The starting design is an antibody Fv set against an AlpA family transcriptional regulator from Burkholderiales, whose sequence here may be a single domain of the protein. Every structure and every verdict on binding below is computed, and none has been measured.

Target sequence: MNPPTQITYPAGALLRVSQICRNTKTGQPGLLPINRATWYKWIAAGRVPEGRKLGEKTTVWPIEQVLNIGHAADA

Starting design: VH: EVQLVQSGGDLVQPGGSLRLSCAVSGFTFSSYAMTWVRQAPGRGLEWVSLIHKSGTTYYADSVKGRFTISRDNSKNTLYLQMNSLRVEDTAVYYCARSDGDDPDDLYFEYWGQGTLVTVSS VL: DIQMTQSPSALSASVGDRVTITCQASQDIRMVLNWYQQKPGKAPKLLIYDADMLDTGVPSRFSGGGSGTDFTFTISSLQPEDIATYYCHQDMKYPLTFGQGTKVELK

Here is the predicted structure of the unmutated complex.
Amino acid sequence: MNPPTQITYPAGALLRVSQICRNTKTGQPGLLPINRATWYKWIAAGRVPEGRKLGEKTTVWPIEQVLNIGHAADA
Amino acid sequence: EVQLVQSGGDLVQPGGSLRLSCAVSGFTFSSYAMTWVRQAPGRGLEWVSLIHKSGTTYYADSVKGRFTISRDNSKNTLYLQMNSLRVEDTAVYYCARSDGDDPDDLYFEYWGQGTLVTVSS
Amino acid sequence: DIQMTQSPSALSASVGDRVTITCQASQDIRMVLNWYQQKPGKAPKLLIYDADMLDTGVPSRFSGGGSGTDFTFTISSLQPEDIATYYCHQDMKYPLTFGQGTKVELK
């Protein structure tokens, strides 16, 4: 079995939770090694800013913000 | 096969003490958060306490200062020490295991069979 | 504390009926909500985690949805073995809290 294709995004990409977080029970990869519940808990704690609504049912975060989470929040 | 086997339920008087045990097998116990959830007769589920794999503990306000959750990883056993028991502590007590792959996932996939604690004068 | 309110408290339905249970959180819990099934004398069984994810081995007639404060649990075609009490549960914040339960009975 081949390893999963690495996912890359262009600069300025807007990402949904399903692209940011992994799912350990299904094996779905994510940009960060955390589950959806952890992401939401980080938002509630102020570690991650609120997402931007792109529409009524779509919340997104810029990729630069996602990649910067560990550095900025821990400083 | 994951198994959680409970013991220690009893009839006690108000103000008494009791220790519940939950012996586990079929998984690496030290890698998982463990919890206690209770259910009074004819009532719904109430979360009681949780212990992380790190040893950090959390309690419902109704039991803080009276109950102590602990684990002995060498014996694969979870404990709930219950002191200053009250009539409203009467319930079936369940132990349960959370998902161990992500420490913030606190949904409970495996449960013990339950043990009854009755607090009555 | 985050209060979880289920509706209805009880319902009766026939085999094959679509059954819908709602759960309302007193605060925004995003999708950090789980559903359990409990049969009399048995421990709860996890059915759905993270609002809409089926646990391994759970039949596809069960589904969940919603986000924020309003969530739904659906059995698309009720079977006799689905007679149970169903609980929602949030793990967004301590204390972890459950809804009061919904008892599903056969008509």

Binder residues are marked HC (heavy chain) or LC (light chain), and unmarked residues belong to the target. Numbering runs sequentially along each chain and follows no antibody scheme.

The Fv spans a target loop, R22 to T26, and a helix running from R36 through A44. Its acidic CDR-H3 reaches both: HC D102 pairs with R22 and hydrogen-bonds to N35 and T38, HC D104 meets T38 and K41, and HC D105 bonds to N35. HC Y107 and LC Y49 lie against K25, which forms salt bridges with HC E109 and LC D55. Along the helix, LC R30, M31, V32 and M92 gather around Y40, while LC D52 pairs with R36 and LC D91 with K41. LC R30 also reaches E50, in a nearby loop.

Round 1 makes LC M31F and LC M92E, and the variant underperforms the starting design in silico. Both methionines rest on Y40, with LC M31 in CDR-L1 also touching R36 and LC M92 in CDR-L3 touching K41. The variant has no reliable placement on the target. A rigid ring and a carboxylate may fit around Y40 less easily than flexible, nonpolar side chains.

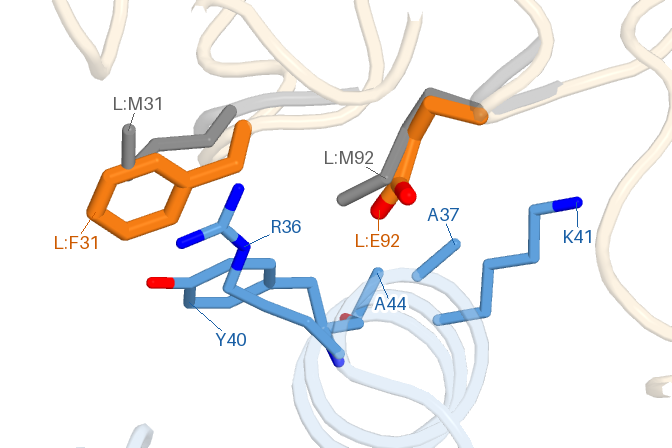
LC M31F and LC M92E, laid onto the earlier pose near R36, Y40 and K41, with old side chains gray, new ones orange and target residues blue. Here and below, any dashes link polar atoms that lie close in one sampled model; some don't hold up in repeat predictions, and the text doesn't count them.

In round 2, LC Y49L with LC D52Y comes out behind in the prediction. The pair removes a framework aromatic from K25 and the CDR-L2 charge that pairs with R36. Either loss could matter, but the model settles on no pose that would show which.

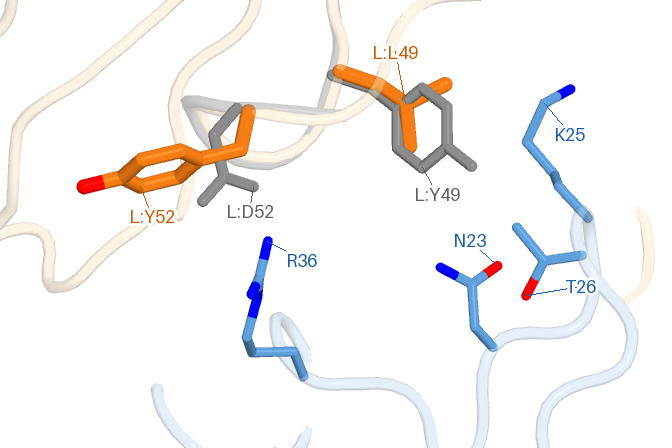
LC Y49L and LC D52Y, laid onto the earlier pose beside K25 and R36.

With HC D104Y and LC R30Y in round 3, the modelled interface improves greatly. HC Y104 keeps the aspartate's contact with T38 and its backbone hydrogen bond to K41, and now packs against K41 too. LC Y30 stays on Y40, extends to I43 and replaces the salt bridge to E50 with a hydrogen bond. Both rings plausibly cover more of the helix while preserving a polar link. Both substitutions carry forward in the best design so far.

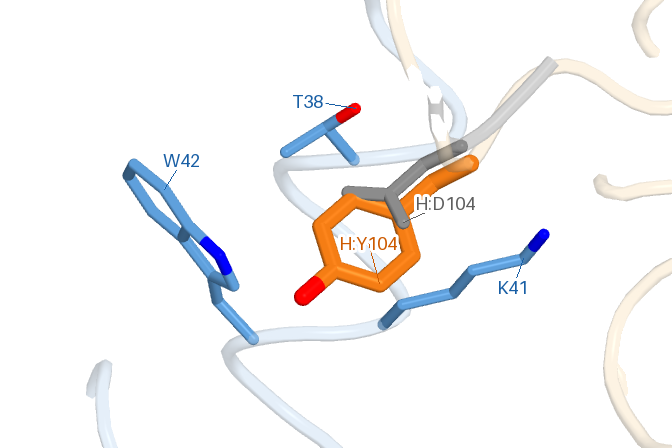
HC D104Y beside T38 and K41.

Round 4 combines HC D101N, LC V32P and LC Y49Q, which together are expected to hurt badly. HC D101 only grazes R22, but LC V32 sits against A37 and Y40, and LC Y49 now bonds to N23 as well as lying on K25. No dependable pose emerges. Proline may distort CDR-L1, and glutamine lacks the flat face that tyrosine offers the lysine.

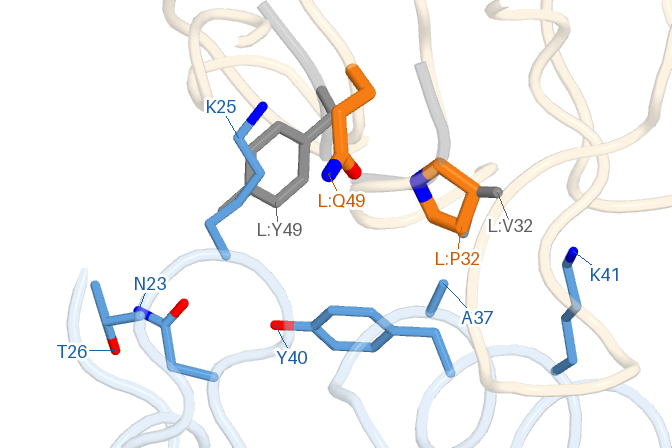
LC V32P and LC Y49Q with N23, K25, A37 and Y40.

Round 5, HC Y104S plus LC D50Y, outperforms the best design so far in silico. The small serine fits against A37 and T38, hydrogen-bonds to T38 and retains the backbone bond to K41, so a ring at HC 104 appears dispensable. LC Y50 gives up the aspartate's backbone bond to R36 and packs against that arginine, a common pairing for aromatics. HC D102 gains packing on N35, while LC V32 leaves A37 and the LC D52 salt bridge to R36 opens. Both substitutions are kept.

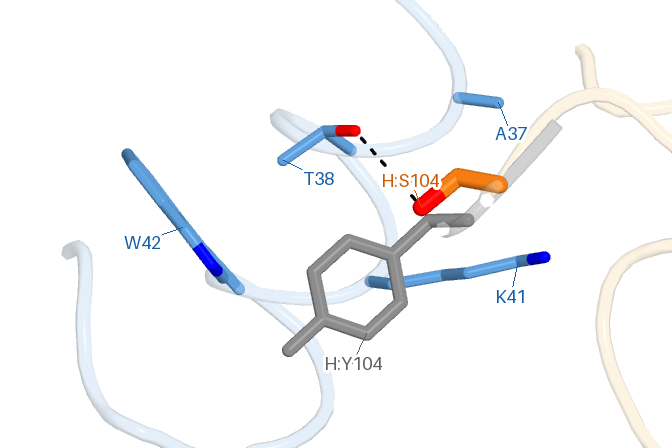
HC Y104S with A37, T38 and K41.

HC D101T, LC Y30I and LC M92W make up round 6, and the modelled interface deteriorates sharply. The original residues touch T24, the Y40, I43 and E50 patch, and K41, respectively. The variant cannot be placed with confidence. Isoleucine cannot bond to E50, and tryptophan may be too bulky beside K41.

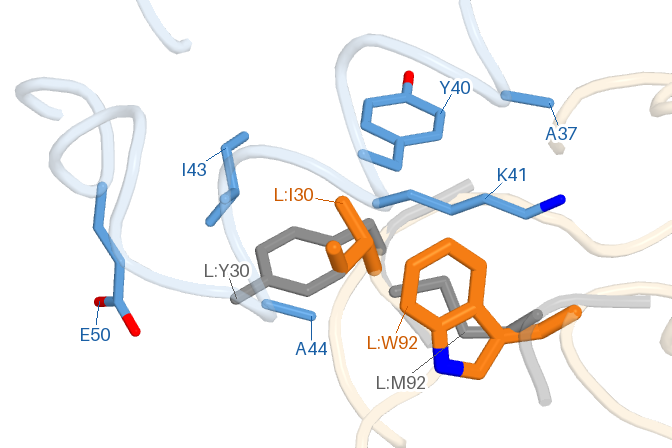
LC M92W and LC Y30I near Y40, K41, I43 and E50.

Round 7 brings HC E109A, LC Y30L and LC D55E, and falls far behind in the prediction. Alanine removes a salt bridge to K25, glutamate lengthens another of that lysine's partners, and leucine lacks a hydroxyl for E50. The pose is uncertain, so disruption at both ends of the site is only a likely explanation.

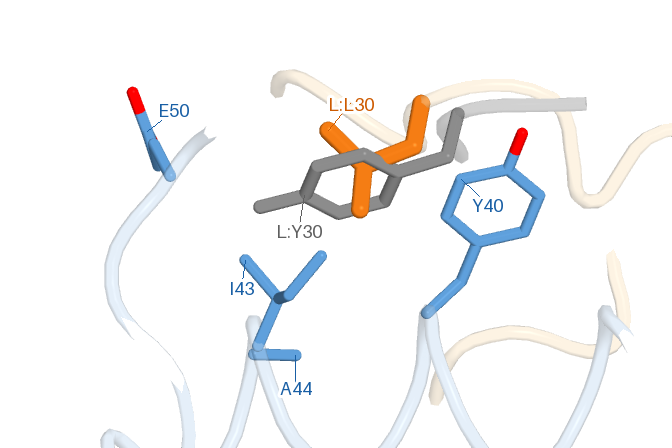
LC Y30L with Y40, I43, A44 and E50.

In round 8, HC S104R and LC Y50W are expected to hurt. The arginine keeps the backbone bond to K41 but loses serine's hydrogen bond to T38 and its contact with A37. It also brings positive charge near a lysine. Tryptophan spreads from R36 onto N23 and N35, and LC V32 regains A37, yet the wider coverage yields no net benefit.

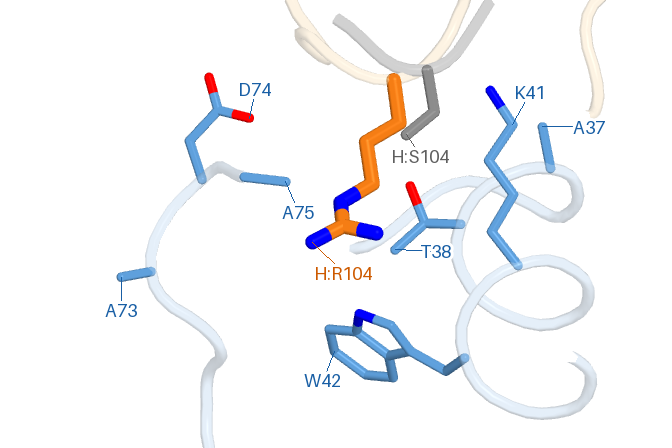
HC S104R near A37, T38 and K41.

The round 9 variant, HC D101T with LC Y49W and LC M53N, underperforms by a wide margin in silico. The binder shifts on the target. LC W49 lies on T24, abandoning the tyrosine's contacts with N23 and K25. HC T101 loses steady contact, and LC N53 brushes K25 where methionine skimmed N23 and R36. The light chain gains packing on R36 and A37, but HC D102 loses its hold on N35 and T38. The larger ring may be displacing the Fv.

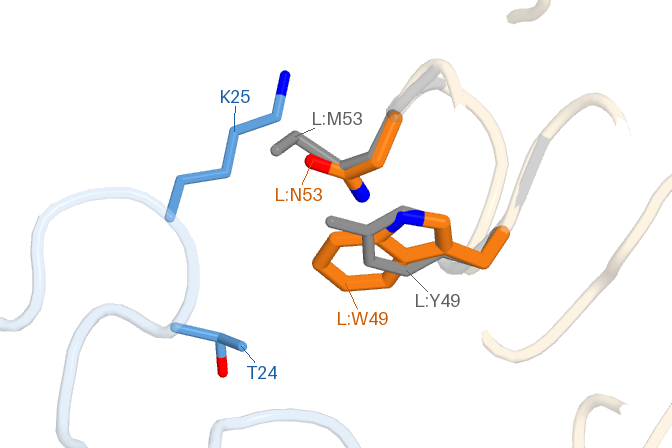
LC Y49W and LC M53N near T24 and K25, with the old binder laid onto the new pose.

Round 10 pairs LC Y49P with LC D55E, and the modelled interface deteriorates severely. Both positions flank K25, and the variant finds no trustworthy pose. Proline removes the ring and its bond to N23 and may strain the framework, while glutamate keeps the charge but changes its reach.

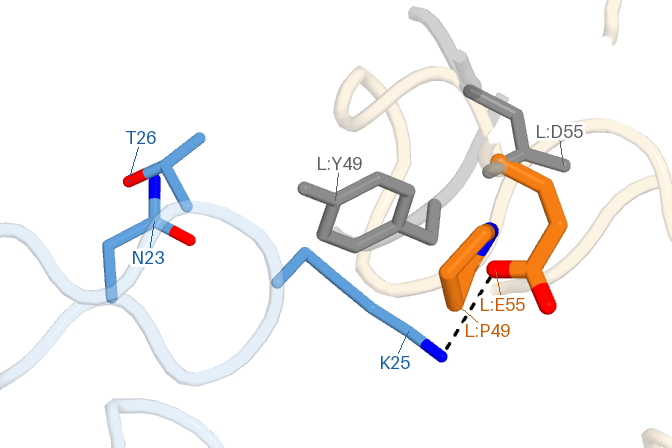
LC Y49P and LC D55E with N23, K25 and T26.

LC Y30L and LC D91Y, in round 11, come out behind in the prediction. Leucine still covers Y40 and I43 but loses E50. LC Y91 keeps the aspartate's backbone bond to K41, though HC S104 loses its own. Gains elsewhere, including LC M92 on A44 and a restored LC D52 salt bridge to R36, apparently do not offset the missing hydrogen bonds.

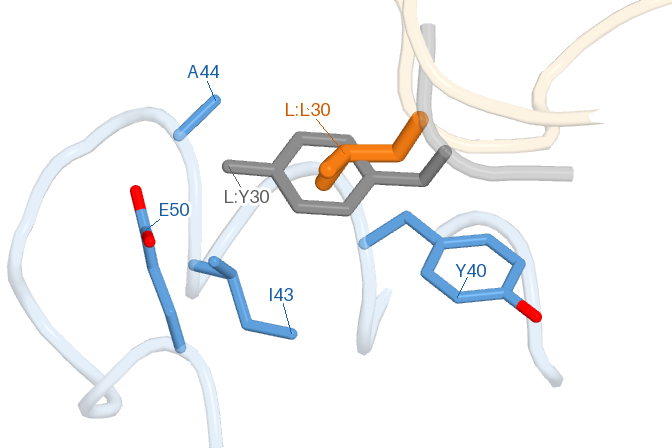
LC Y30L facing Y40, I43 and E50.

Round 12 introduces HC D102T, HC D105M and LC M53S, a set expected to hurt substantially. LC M53 is peripheral, but both aspartates hydrogen-bond to N35, and HC D102 also bonds to T38. No convincing pose is found. Removing these carboxylates probably undoes the polar fit at the start of the helix.

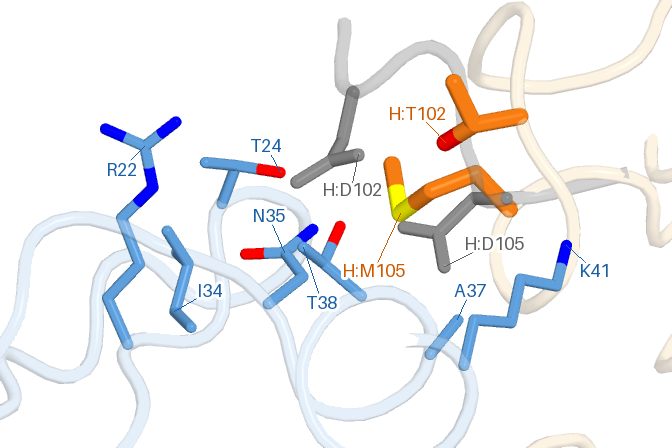
HC D102T and HC D105M, laid onto the earlier pose near R22, N35 and T38.

In round 13, HC D105L with LC Y30N underperforms heavily in silico, and its placement is unresolved. Leucine's side chain cannot reproduce the bond to N35. Asparagine is polar, but probably too short to cover Y40 and I43 while reaching E50.

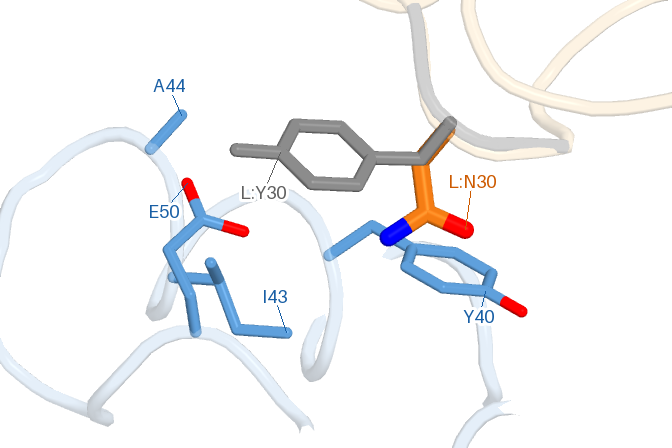
LC Y30N, laid onto the earlier pose near Y40, I43 and E50.

Round 14 applies HC D101T, HC S104D and LC D91F, and comes out ahead in the prediction. HC T101 turns simple contact with T24 into a backbone hydrogen bond. HC D104 trades serine's contacts for a salt bridge to K41, while LC F91 drops the backbone bond to K41 and only skims the helix. Around them, HC D102 pairs with R22 but releases its bonds to N35 and T38, HC D105 bonds to T24, and LC Y50 bonds to the A37 backbone. HC D101T also appears in losing variants, so the gain may depend on this combined rearrangement. All three substitutions carry forward.

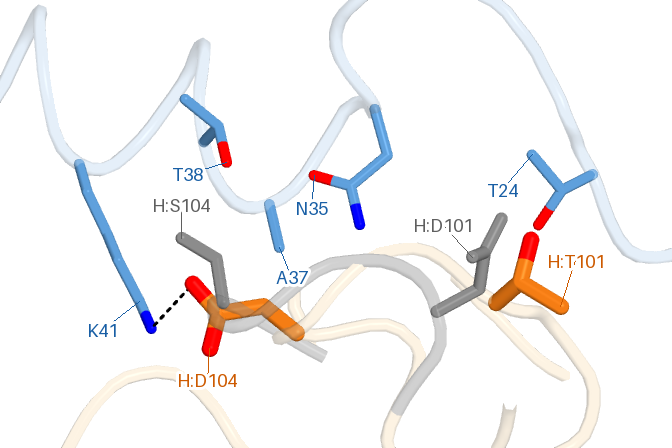
HC S104D and HC D101T with T24, N35, T38 and K41.

With HC D102S, LC Y50F and LC F91L in round 15, the modelled interface deteriorates markedly. Serine forfeits the R22 salt bridge and scarcely reaches N35. Phenylalanine still covers R36 and A37 but has no hydroxyl for the A37 backbone, and LC L91 remains marginal. HC T101 also loses its bond to T24. The lost polar links seem the likeliest cause.

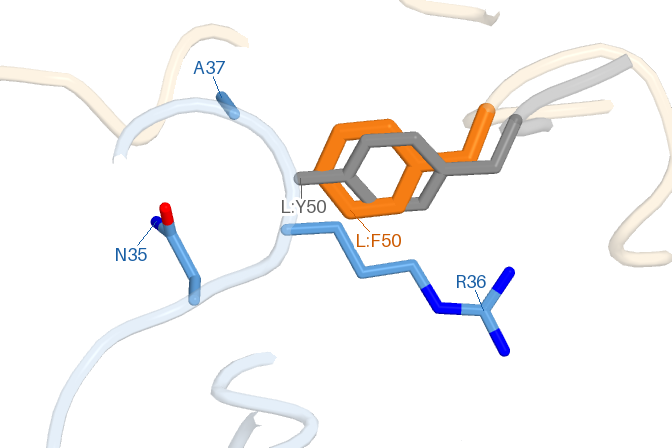
LC Y50F beside N35, R36 and A37.

Round 16, HC G100S and LC Y49H, lands far behind in the prediction. Serine rests on T24, which glycine only approached, but histidine loses the bond to N23 and makes little contact with K25. HC T101 and HC D105 both lose their bonds to T24, despite HC D102 gaining contacts with T24 and N35. Either the smaller ring or the loss of glycine's flexibility could be unsettling the fit to this loop.

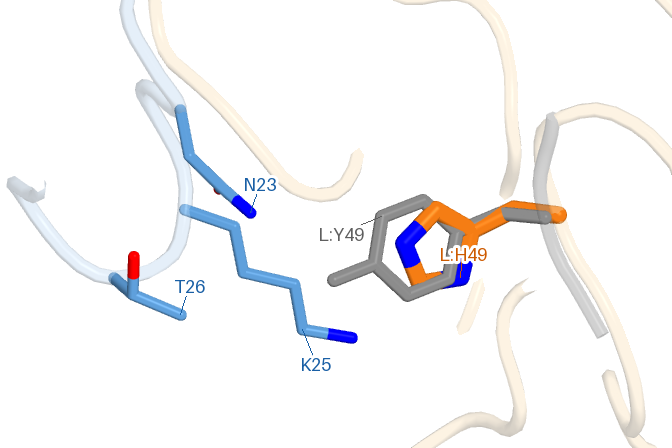
LC Y49H with N23, K25 and T26.

In round 17, LC Y30L and LC Y50D are expected to hurt considerably. Leucine holds Y40 and I43 but gives up A44 and E50. Aspartate still touches R36 but loses A37, and forms no salt bridge despite its charge. HC D104 and HC D105 add packing, while HC T101 loses its T24 bond and HC D102 leaves N35. Each replacement seems to do only part of a tyrosine's job.

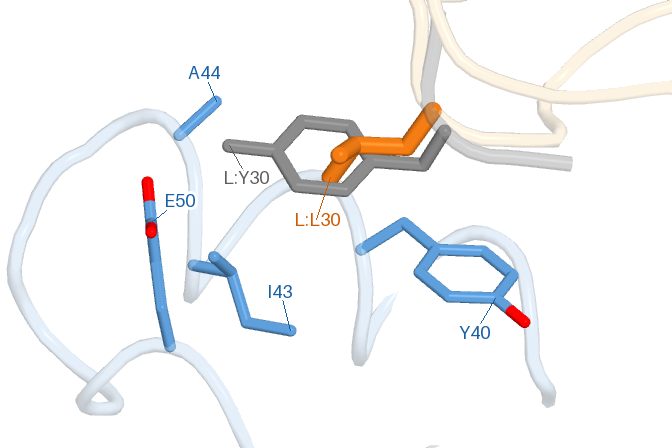
LC Y30L alongside Y40, I43, A44 and E50.

The best design overall comes from round 14. It far outperforms the start in silico and has a confidently modelled interface. It carries HC D101T, LC R30Y, LC D50Y and LC D91F, with HC 104 back at aspartate.

Final design: VH: EVQLVQSGGDLVQPGGSLRLSCAVSGFTFSSYAMTWVRQAPGRGLEWVSLIHKSGTTYYADSVKGRFTISRDNSKNTLYLQMNSLRVEDTAVYYCARSDGTDPDDLYFEYWGQGTLVTVSS VL: DIQMTQSPSALSASVGDRVTITCQASQDIYMVLNWYQQKPGKAPKLLIYYADMLDTGVPSRFSGGGSGTDFTFTISSLQPEDIATYYCHQFMKYPLTFGQGTKVELK

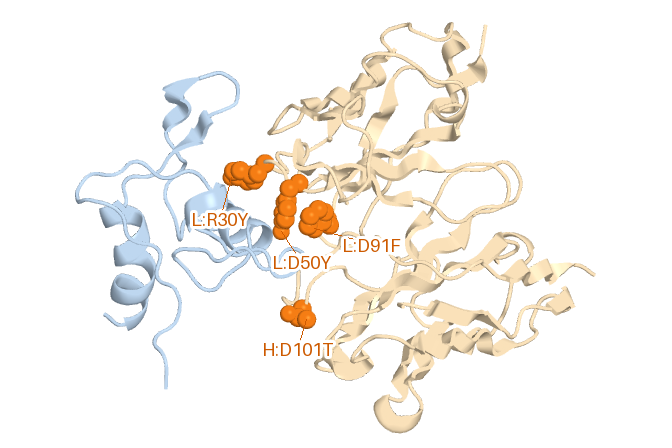
The whole final complex, with the target pale blue, the binder pale orange and side chains that differ from the start as orange spheres.

Every round changes several residues, so preferences at single positions are inferences. Most consistently, the predictions favor tyrosines that both pack and hydrogen-bond. LC Y30 covers Y40, I43 and A44 while bonding to E50, LC Y50 covers R36 and bonds to the A37 backbone, and LC Y49 lies on K25 and bonds to N23. Every variant that replaces one of these tyrosines fares worse, even with another aromatic.

The predictions also favor acidic side chains facing the target's basic and polar groups: HC D102 for R22, HC D104 for K41, HC D105 for T24 and N35, and HC D99, HC E109 and LC D55 around K25, with HC Y107 alongside. Nonpolar LC M31, V32 and M92 complete the cover over Y40. HC 104 is comparatively adaptable, with tyrosine, serine and aspartate each appearing in an improved design, and HC 101 and LC 91 can shed their charge in the right combination. The changes to avoid, on these predictions, are arginine at HC 104, proline at LC 32 or LC 49, bulkier rings at LC 31 or LC 92, and any loss of the tyrosine hydroxyls or the carboxylates at HC 102 and HC 105.